# Shaping a minibinder for a Paenibacillus YopX domain protein

The target is a YopX protein domain-containing protein from an unclassified Paenibacillus.

Target sequence: MRNIKFRGKRVDNGEWVHGYLIGEDVIVGEIVEWDSEYFCTEFWQKVDPATVGQFIDLPNYGVWEGDIYEFTRPWSNGALERGVVKCTEHAEWAVNAWMLTGIYEHGKPIGNIHDNPELLQGENKLG

Starting binder: QDDDADLAEFLARMNALMDSTTGRKTLRAGENEVRFEDENGESVVLRGEAARRLFREIKSILLQ

Computed backbone of the complex, before any changes:
């Protein structure tokens, strides 16, 4: 497997950055040159660890941990479901009770929990 | 002297350098030190064996 890509929000300006995660809160860009005694990268950015999410490379679809995914439920006639892309305790990516590999072609990300938490508000939040 | 305090100080100075500039950064190992440098020539230095372990650990993450 190639190196896993991550995203996170920069602490200095709140903008997303993508790259390689070091520790819990530093994302580093691509190596631009290196030898046995040094390496130089495109950037080093401190990010909010609560916003860090892993890239999930699916055929023709790019999805991030923390995305809010909206999809048509299998074996339904157009019923929509939405939820957050999370890793299960069995090390598989899922949205709610559905494995991402089984539903990703029938939906799309509509936001993420860090930028769009309101997209998860449902009828149980009506007062 | 105090390796834990020196590492903590290095990390704090490294974070400050990351916050103050964008662009390329270089981590460079010397004989008994590691230097974190920005494009403008500003740098912070950690000395000792902890420095060389840190360099190897980060390099291994980025290259494989």
């Amino acid at each position: 497997m190639r190196n896993i890509k991550f995203r996170g929000k920069r602490v200095d300006n709140g903008e997303w950055v993508h790259g390689y995660l070091i520790g819990e809160d530093v994302i580093v860009g691509e190596i631009v040159e290196w030898d046995s005694e040094y390496f130089c990268t495109e950037f080093w950015q401190k990010v909010d660890p609560a916003t860090v999410g892993q890239f999930i490379d699916l055929p023709n679809y790019g999805v991030w941990e923390g995305d809010i995914y909206e999809f048509t439920r299998p074996w339904s006639n157009g019923a929509l479901e939405r939820g957050v892309v999370k890793c299960t305790e069995h090390a598989e990516w899922a949205v709610n009770a559905w494995m991402l590999t089984g539903i990703y072609e029938h939906g799309k990300p509509i936001g993420n929990i860090h930028d769009n938490p309101e997209l998860l508000q449902g009828e149980n939040k009506l007062g | 002297q105090d390796d834990d305090a020196d590492l903590a100080e290095f990390l704090a100075r490294m974070n400050a350098l990351m916050d103050s500039t964008t662009g390329r950064k270089t981590l460079r190992a010397g004989e008994n030190e590691v230097r974190f440098e920005d494009e403008n020539g500003e740098s912070v230095v950690l000395r000792g064996e902890a420095a060389r372990r840190l360099f190897r650990e980060i390099k291994s993450i980025l290259l494989q």

None of these binders has been made or tested; all structures and outcomes are predictions.

## The paired strand and its hydrophobic surroundings

Round 1. How does predicted affinity change with the binder mutations Phe36Tyr + Leu62Met?

Result: It falls sharply. Originally, Phe36 in the binder's second strand rests against target Trp44, while Leu62 in its second helix nestles among target Tyr20, Val28, Ile31 and Phe39. The variant cannot be placed reliably on the target, leaving the cause unclear.

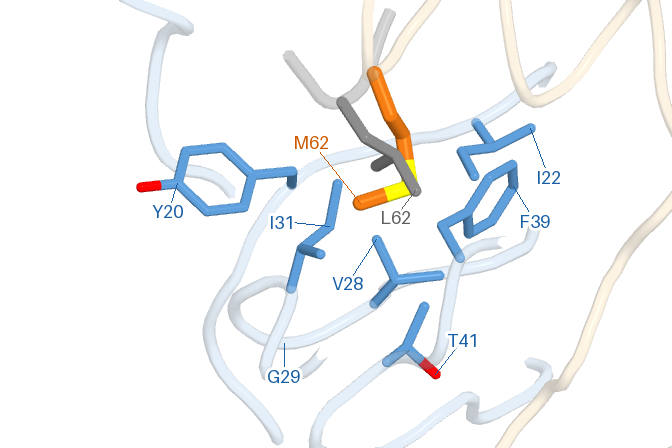
Leu62Met near target Tyr20, Val28, Ile31 and Phe39, with the old side chain gray, the new one orange and target residues blue. Throughout, dashed lines are the polar contacts of just the one model drawn; only those that persist from model to model count as bonds in the text.

Round 2. Does Arg24Asp + Ala29Thr compromise recognition of the target?

Result: Yes, predicted recognition suffers badly. Binder loop residue Arg24 lies against target Val32, Cys40 and Thr41, and Ala29 pairs its backbone with target Glu37. No dependable complex emerges, though a short, negative aspartate plausibly cannot replace arginine's long chain.

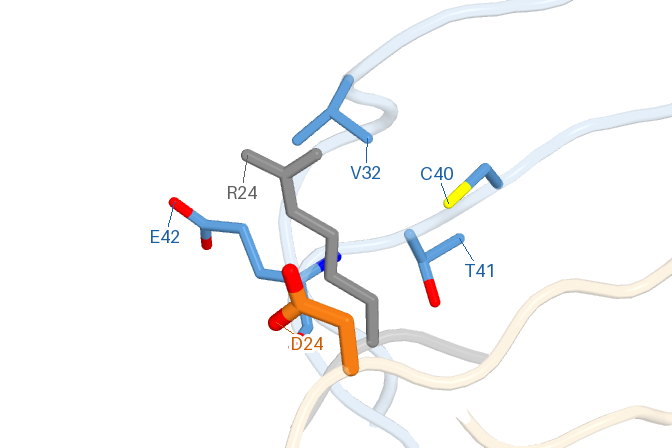
Arg24Asp, overlaid on the earlier pose, beside target Val32, Cys40, Thr41 and Glu42.

Round 3. Can you tell whether Lys25Arg + Ile58Phe improves affinity?

Result: No, predicted affinity drops steeply. Binder Lys25 and Ile58 both touch target Trp44, and Ile58 also meets target Ile22 and Phe39. A phenyl ring may crowd that cluster, but the variant's placement is too uncertain to say.

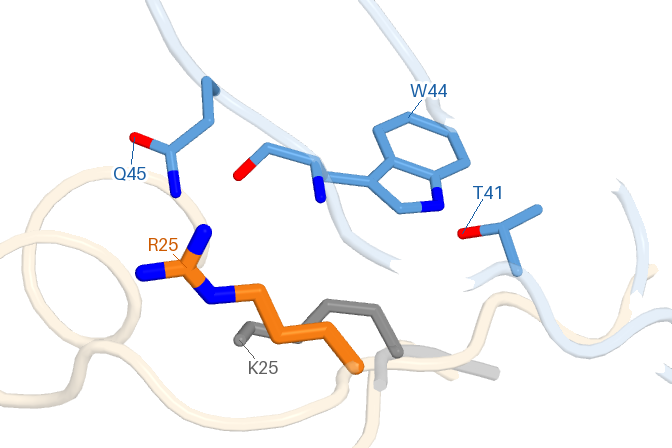
Lys25Arg, overlaid on the earlier pose, beside target Thr41, Trp44 and Gln45.

Round 4. What does Leu27Ala + Ala29Met do to affinity?

Result: Predicted affinity rises, and this replaces the starting binder as the best design so far. Both positions lie in the binder's first strand and keep their backbone hydrogen bonds to target Phe39 and Glu37. Ala27 still touches Phe39, Met29 adds packing against Glu37, and binder Leu11 gains target Val26 and Trp44. The smaller alanine may let the proteins settle closer, though either mutation could be responsible.

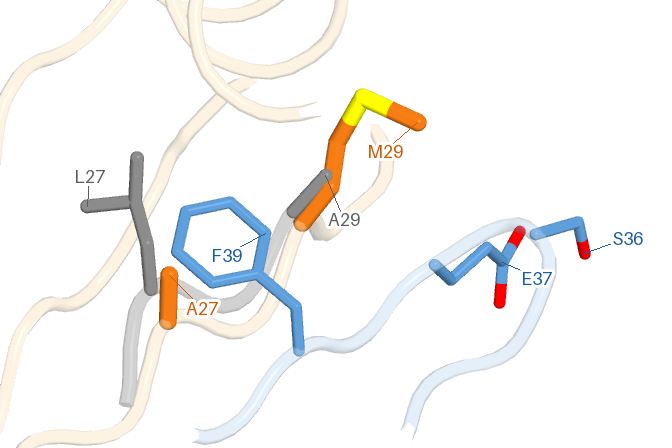
Leu27Ala + Ala29Met beside target Ser36, Glu37 and Phe39.

Round 5. Does Thr21Ser + Phe36Ile compromise recognition?

Result: Yes, severely, in the prediction. Binder loop position 21 gives up a faint contact with target Gln45. Ile36 meets target Trp44, which Phe36 only grazes in the best design so far, but binder Leu11 loses target Ile22, Val26 and Trp44. A local gain can accompany losses elsewhere.

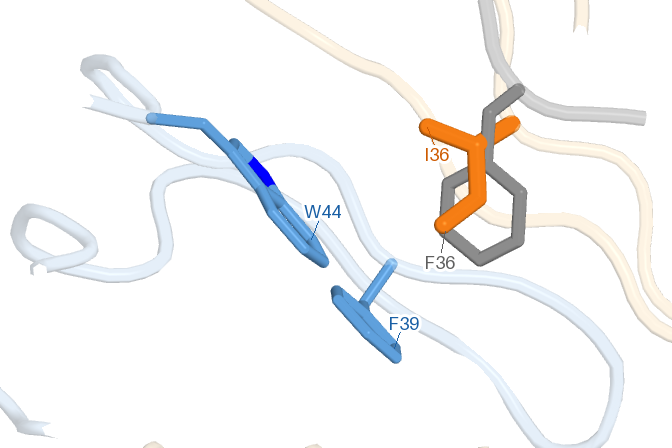
Phe36Ile beside target Phe39 and Trp44.

Round 6. Would you expect Val34Leu + Leu63Met to improve affinity?

Result: No, predicted affinity drops greatly. Binder position 34, in the second strand, has no lasting target contact either way, and Met63 keeps leucine's partners, target Ile31 and Trp34. Binder Met18 gains target Val26 while Leu11 again loses its contacts, suggesting a shifted first helix.

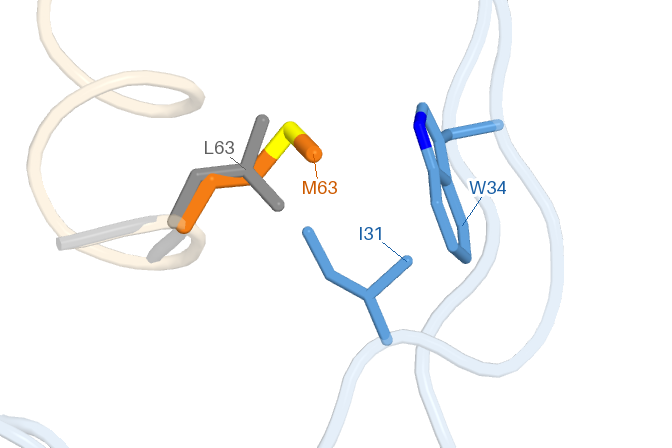
Leu63Met beside target Ile31 and Trp34.

Round 7. How does affinity respond to Ala27Gly + Lys59Arg?

Result: Predicted affinity falls sharply, and no trustworthy pose remains. Binder Ala27 and Lys59, the latter in the second helix, both touch target Phe39. Glycine removes the methyl group and may loosen the paired strand, although this round cannot separate the mutations.

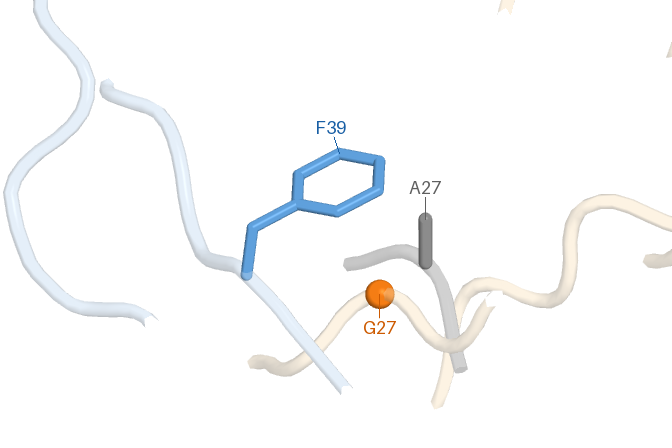
Ala27Gly beside target Phe39.

Round 8. Does Ala27Leu + Lys59Leu impair recognition?

Result: Yes, predicted recognition weakens. Leu27 keeps alanine's contacts with target Phe39. Leu59 also touches Phe39, but loses lysine's packing against target Trp34 and its hydrogen bond to the backbone of target Asp35, which a hydrocarbon side chain cannot make. Binder Leu11 disengages too.

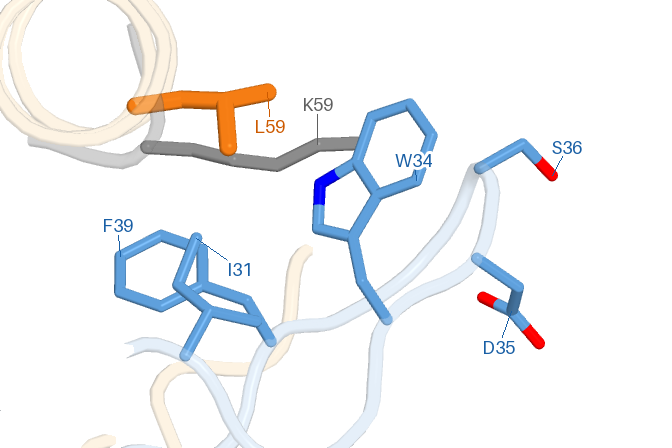
Lys59Leu beside target Trp34, Asp35 and Phe39.

## Around target Trp44 and the neighbouring loops

Round 9. Can you tell whether Thr21His + Gly23Lys improves affinity?

Result: No, predicted affinity is about steady. In the binder's loop, His21 only brushes target Arg10, Asp12 and Gln45. Lys23 adds a backbone hydrogen bond with target Phe43, but binder Arg24 loses target Val32, perhaps cancelling the gain. The round 4 design stays.

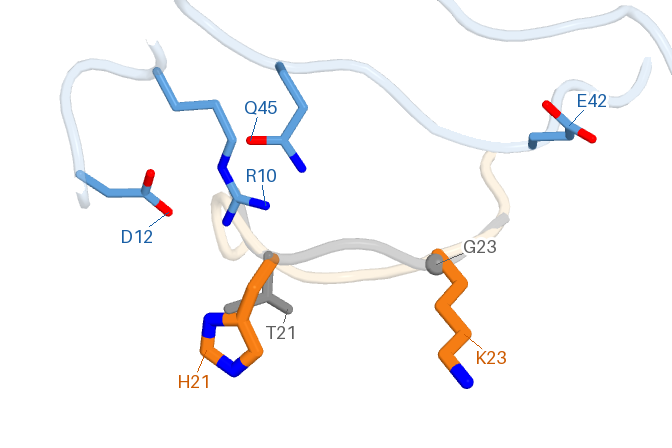
Thr21His + Gly23Lys beside target Arg10, Asp12, Glu42 and Gln45.

Round 10. What change in affinity follows Asp19Met + Lys25Met?

Result: Predicted affinity rises, and both mutations carry forward. In the binder's first helix, Met19 reaches target Val11 and Asp12, whereas aspartate has no stable partner. Met25 stays against target Trp44 and adds hydrogen bonding from its backbone to target Thr41. Binder Met18 gains target Val26, although Leu11 leaves target Trp44 and Asn15 leaves target Lys46. Flexible nonpolar chains may suit these surfaces better than charged ones.

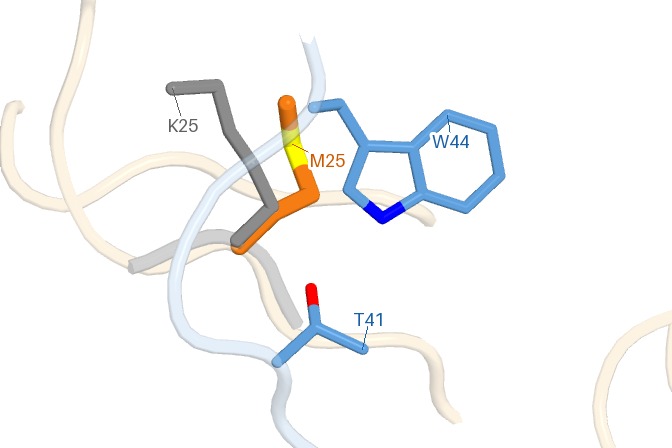
Lys25Met beside target Thr41 and Trp44.

Round 11. Does Gly23Met + Ala27Trp compromise recognition?

Result: Yes, predicted recognition is much poorer. Met23 merely skims the target, while Trp27 reaches target Trp44 as well as Phe39. However, binder Thr26 loses target Tyr38, Met18 loses target Val26, and Met25 loses its added bond to target Thr41. The bulky indole may push the strand out of place.

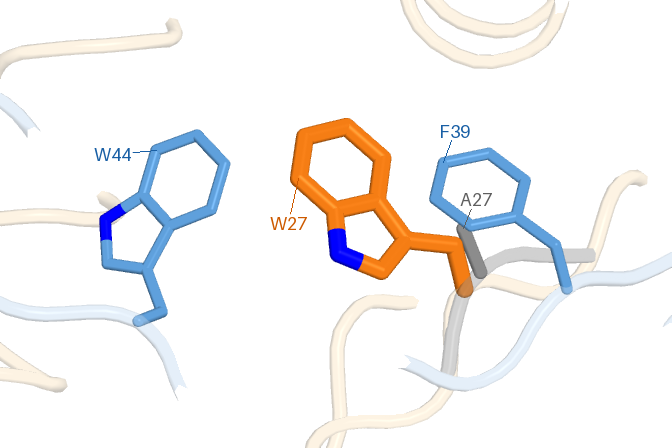
Ala27Trp beside target Phe39 and Trp44.

Round 12. Would you say Met14Leu + Gln64Asn improves affinity?

Result: No, predicted affinity drops. Leu14, in the first helix, still touches target Trp44, and terminal Asn64 trades packing against target Asn3 for a backbone hydrogen bond. Binder Phe10 and Leu11 lose target Trp44 and Val26 respectively, and Met25's added bond disappears. Even conservative swaps can apparently unsettle their neighbours.

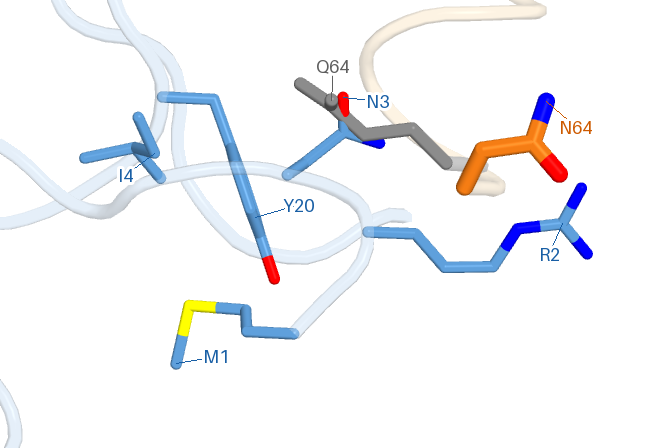
Gln64Asn beside target Arg2, Asn3, Ile4 and Tyr20.

Round 13. How does Arg24Glu + Met25Val affect affinity?

Result: Predicted affinity falls. Val25 preserves methionine's contacts, but Glu24 keeps only target Cys40, losing Val32 and both packing and backbone bonding with Glu42. Together with round 2, this suggests that an acidic side chain is unwelcome near target Glu42, though neither round isolates it.

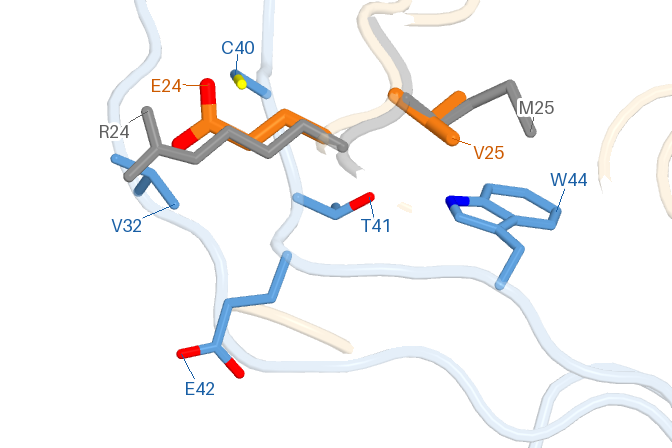
Arg24Glu + Met25Val beside target Val32, Cys40, Thr41, Glu42 and Trp44.

Round 14. Does Met18Ile + Lys59Arg compromise recognition?

Result: No, predicted recognition improves, giving a new best design so far. Branched Ile18 keeps target Val26 and Trp44 and adds Gln45 and Lys46. Binder Met19 also reaches Lys46, and these gains may outweigh contacts lost by binder Phe10 and Leu11. Arg59 retains target Phe39 and the bond to Asp35, but loses Trp34. Its acceptance here points to glycine as the likelier problem in round 7.

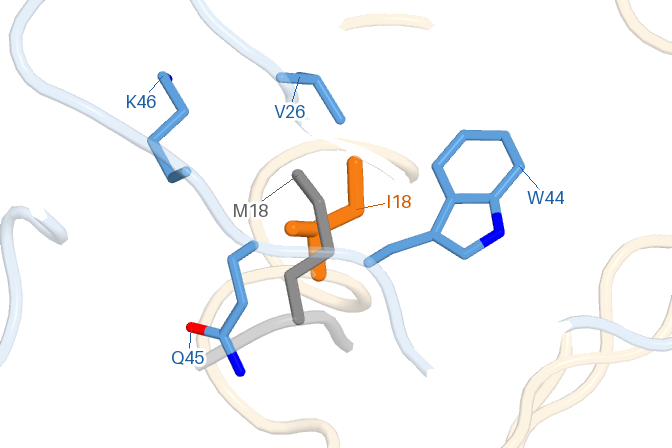
Met18Ile beside target Val26, Trp44, Gln45 and Lys46.

## The second helix and the adjoining strand

Round 15. Can you judge whether Leu62Tyr + Gln64Arg improves affinity?

Result: No, predicted affinity drops steeply. Tyr62 hydrogen-bonds to the backbones of target Tyr20 and Val28, but forfeits leucine's packing against them and Phe39. Arg64 loses glutamine's hold on target Asn3 and Ile4, while binder Ile58 and Ile61 leave target Ile22. New polar bonds seem poor compensation for lost hydrophobic fit.

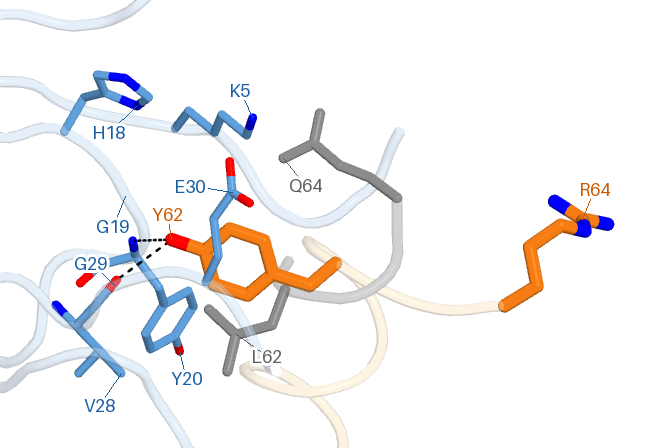
Leu62Tyr + Gln64Arg, with the old binder overlaid on the new pose, beside target Tyr20, Val28, Gly29 and Glu30.

Round 16. What happens to affinity with Thr26Val + Leu62Ala?

Result: Predicted affinity falls sharply. Val26, similar in shape to threonine, keeps the strand's contacts with target Tyr38 and Cys40. Ala62 reaches only target Ile31, abandoning Tyr20, Val28 and Phe39. An underfilled hydrophobic pocket is the likeliest explanation.

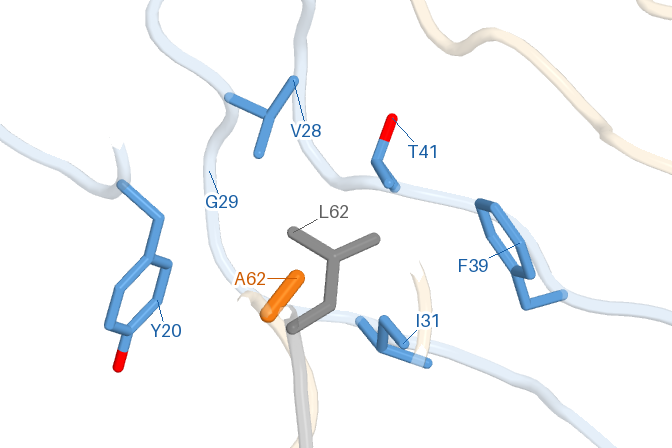
Leu62Ala beside target Tyr20, Val28, Ile31 and Phe39.

Round 17. Does Ala27Leu + Arg47Lys compromise recognition?

Result: Yes, predicted recognition suffers greatly. Binder position 47, in the third strand, has no lasting target contact. Leu27 still pairs with target Phe39, but binder Thr26 loses target Cys40, Asn15 loses its hydrogen bond to target Lys46, and Met25 loses its added bond to target Thr41. Bulk at position 27 again looks costly, though Lys47 could act indirectly.

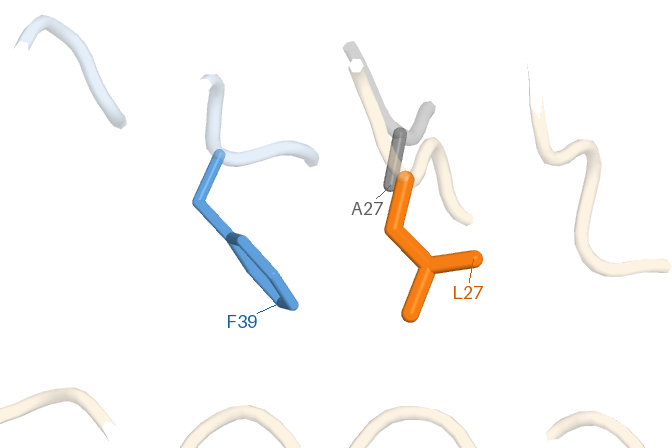
Ala27Leu beside target Phe39.

## The whole interface

The best design overall comes from round 14 and is predicted to bind far better than the start. It carries Met18Ile + Asp19Met + Lys25Met + Leu27Ala + Ala29Met + Lys59Arg.

Final binder: QDDDADLAEFLARMNALIMSTTGRMTARMGENEVRFEDENGESVVLRGEAARRLFREIRSILLQ

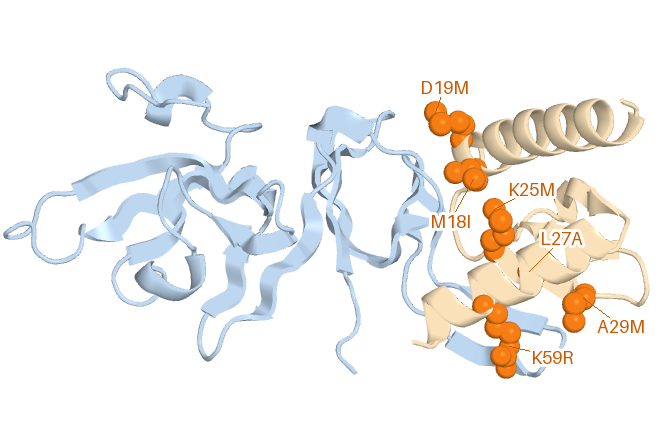
The final complex, with the target pale blue, the binder pale orange and side chains that differ from the start as orange spheres.

The predictions favor a binder strand whose positions 25, 27 and 29 pair with the backbones of target Thr41, Phe39 and Glu37. Because mutations come in pairs, side-chain preferences are inferences: alanine at 27, flanked by methionines at 25 and 29, with arginine at 24.

Around that strand, they favor nonpolar cover for target Trp44 and Phe39, supplied by binder Met14, Ile18, Phe36, Phe55 and Ile58, with Met19 extending to target Val11. Binder position 62 appears to need leucine's size and shape among target Tyr20, Val28, Ile31 and Phe39. At the edges, lysine or arginine at 59 and glutamine at 64 offer hydrogen bonds to the target's backbone.

The predictions argue against acidic residues at binder position 24, glycine or bulky residues at 27, and shrinking or enlarging Leu62. They also advise against accepting a new contact at the expense of this central packing.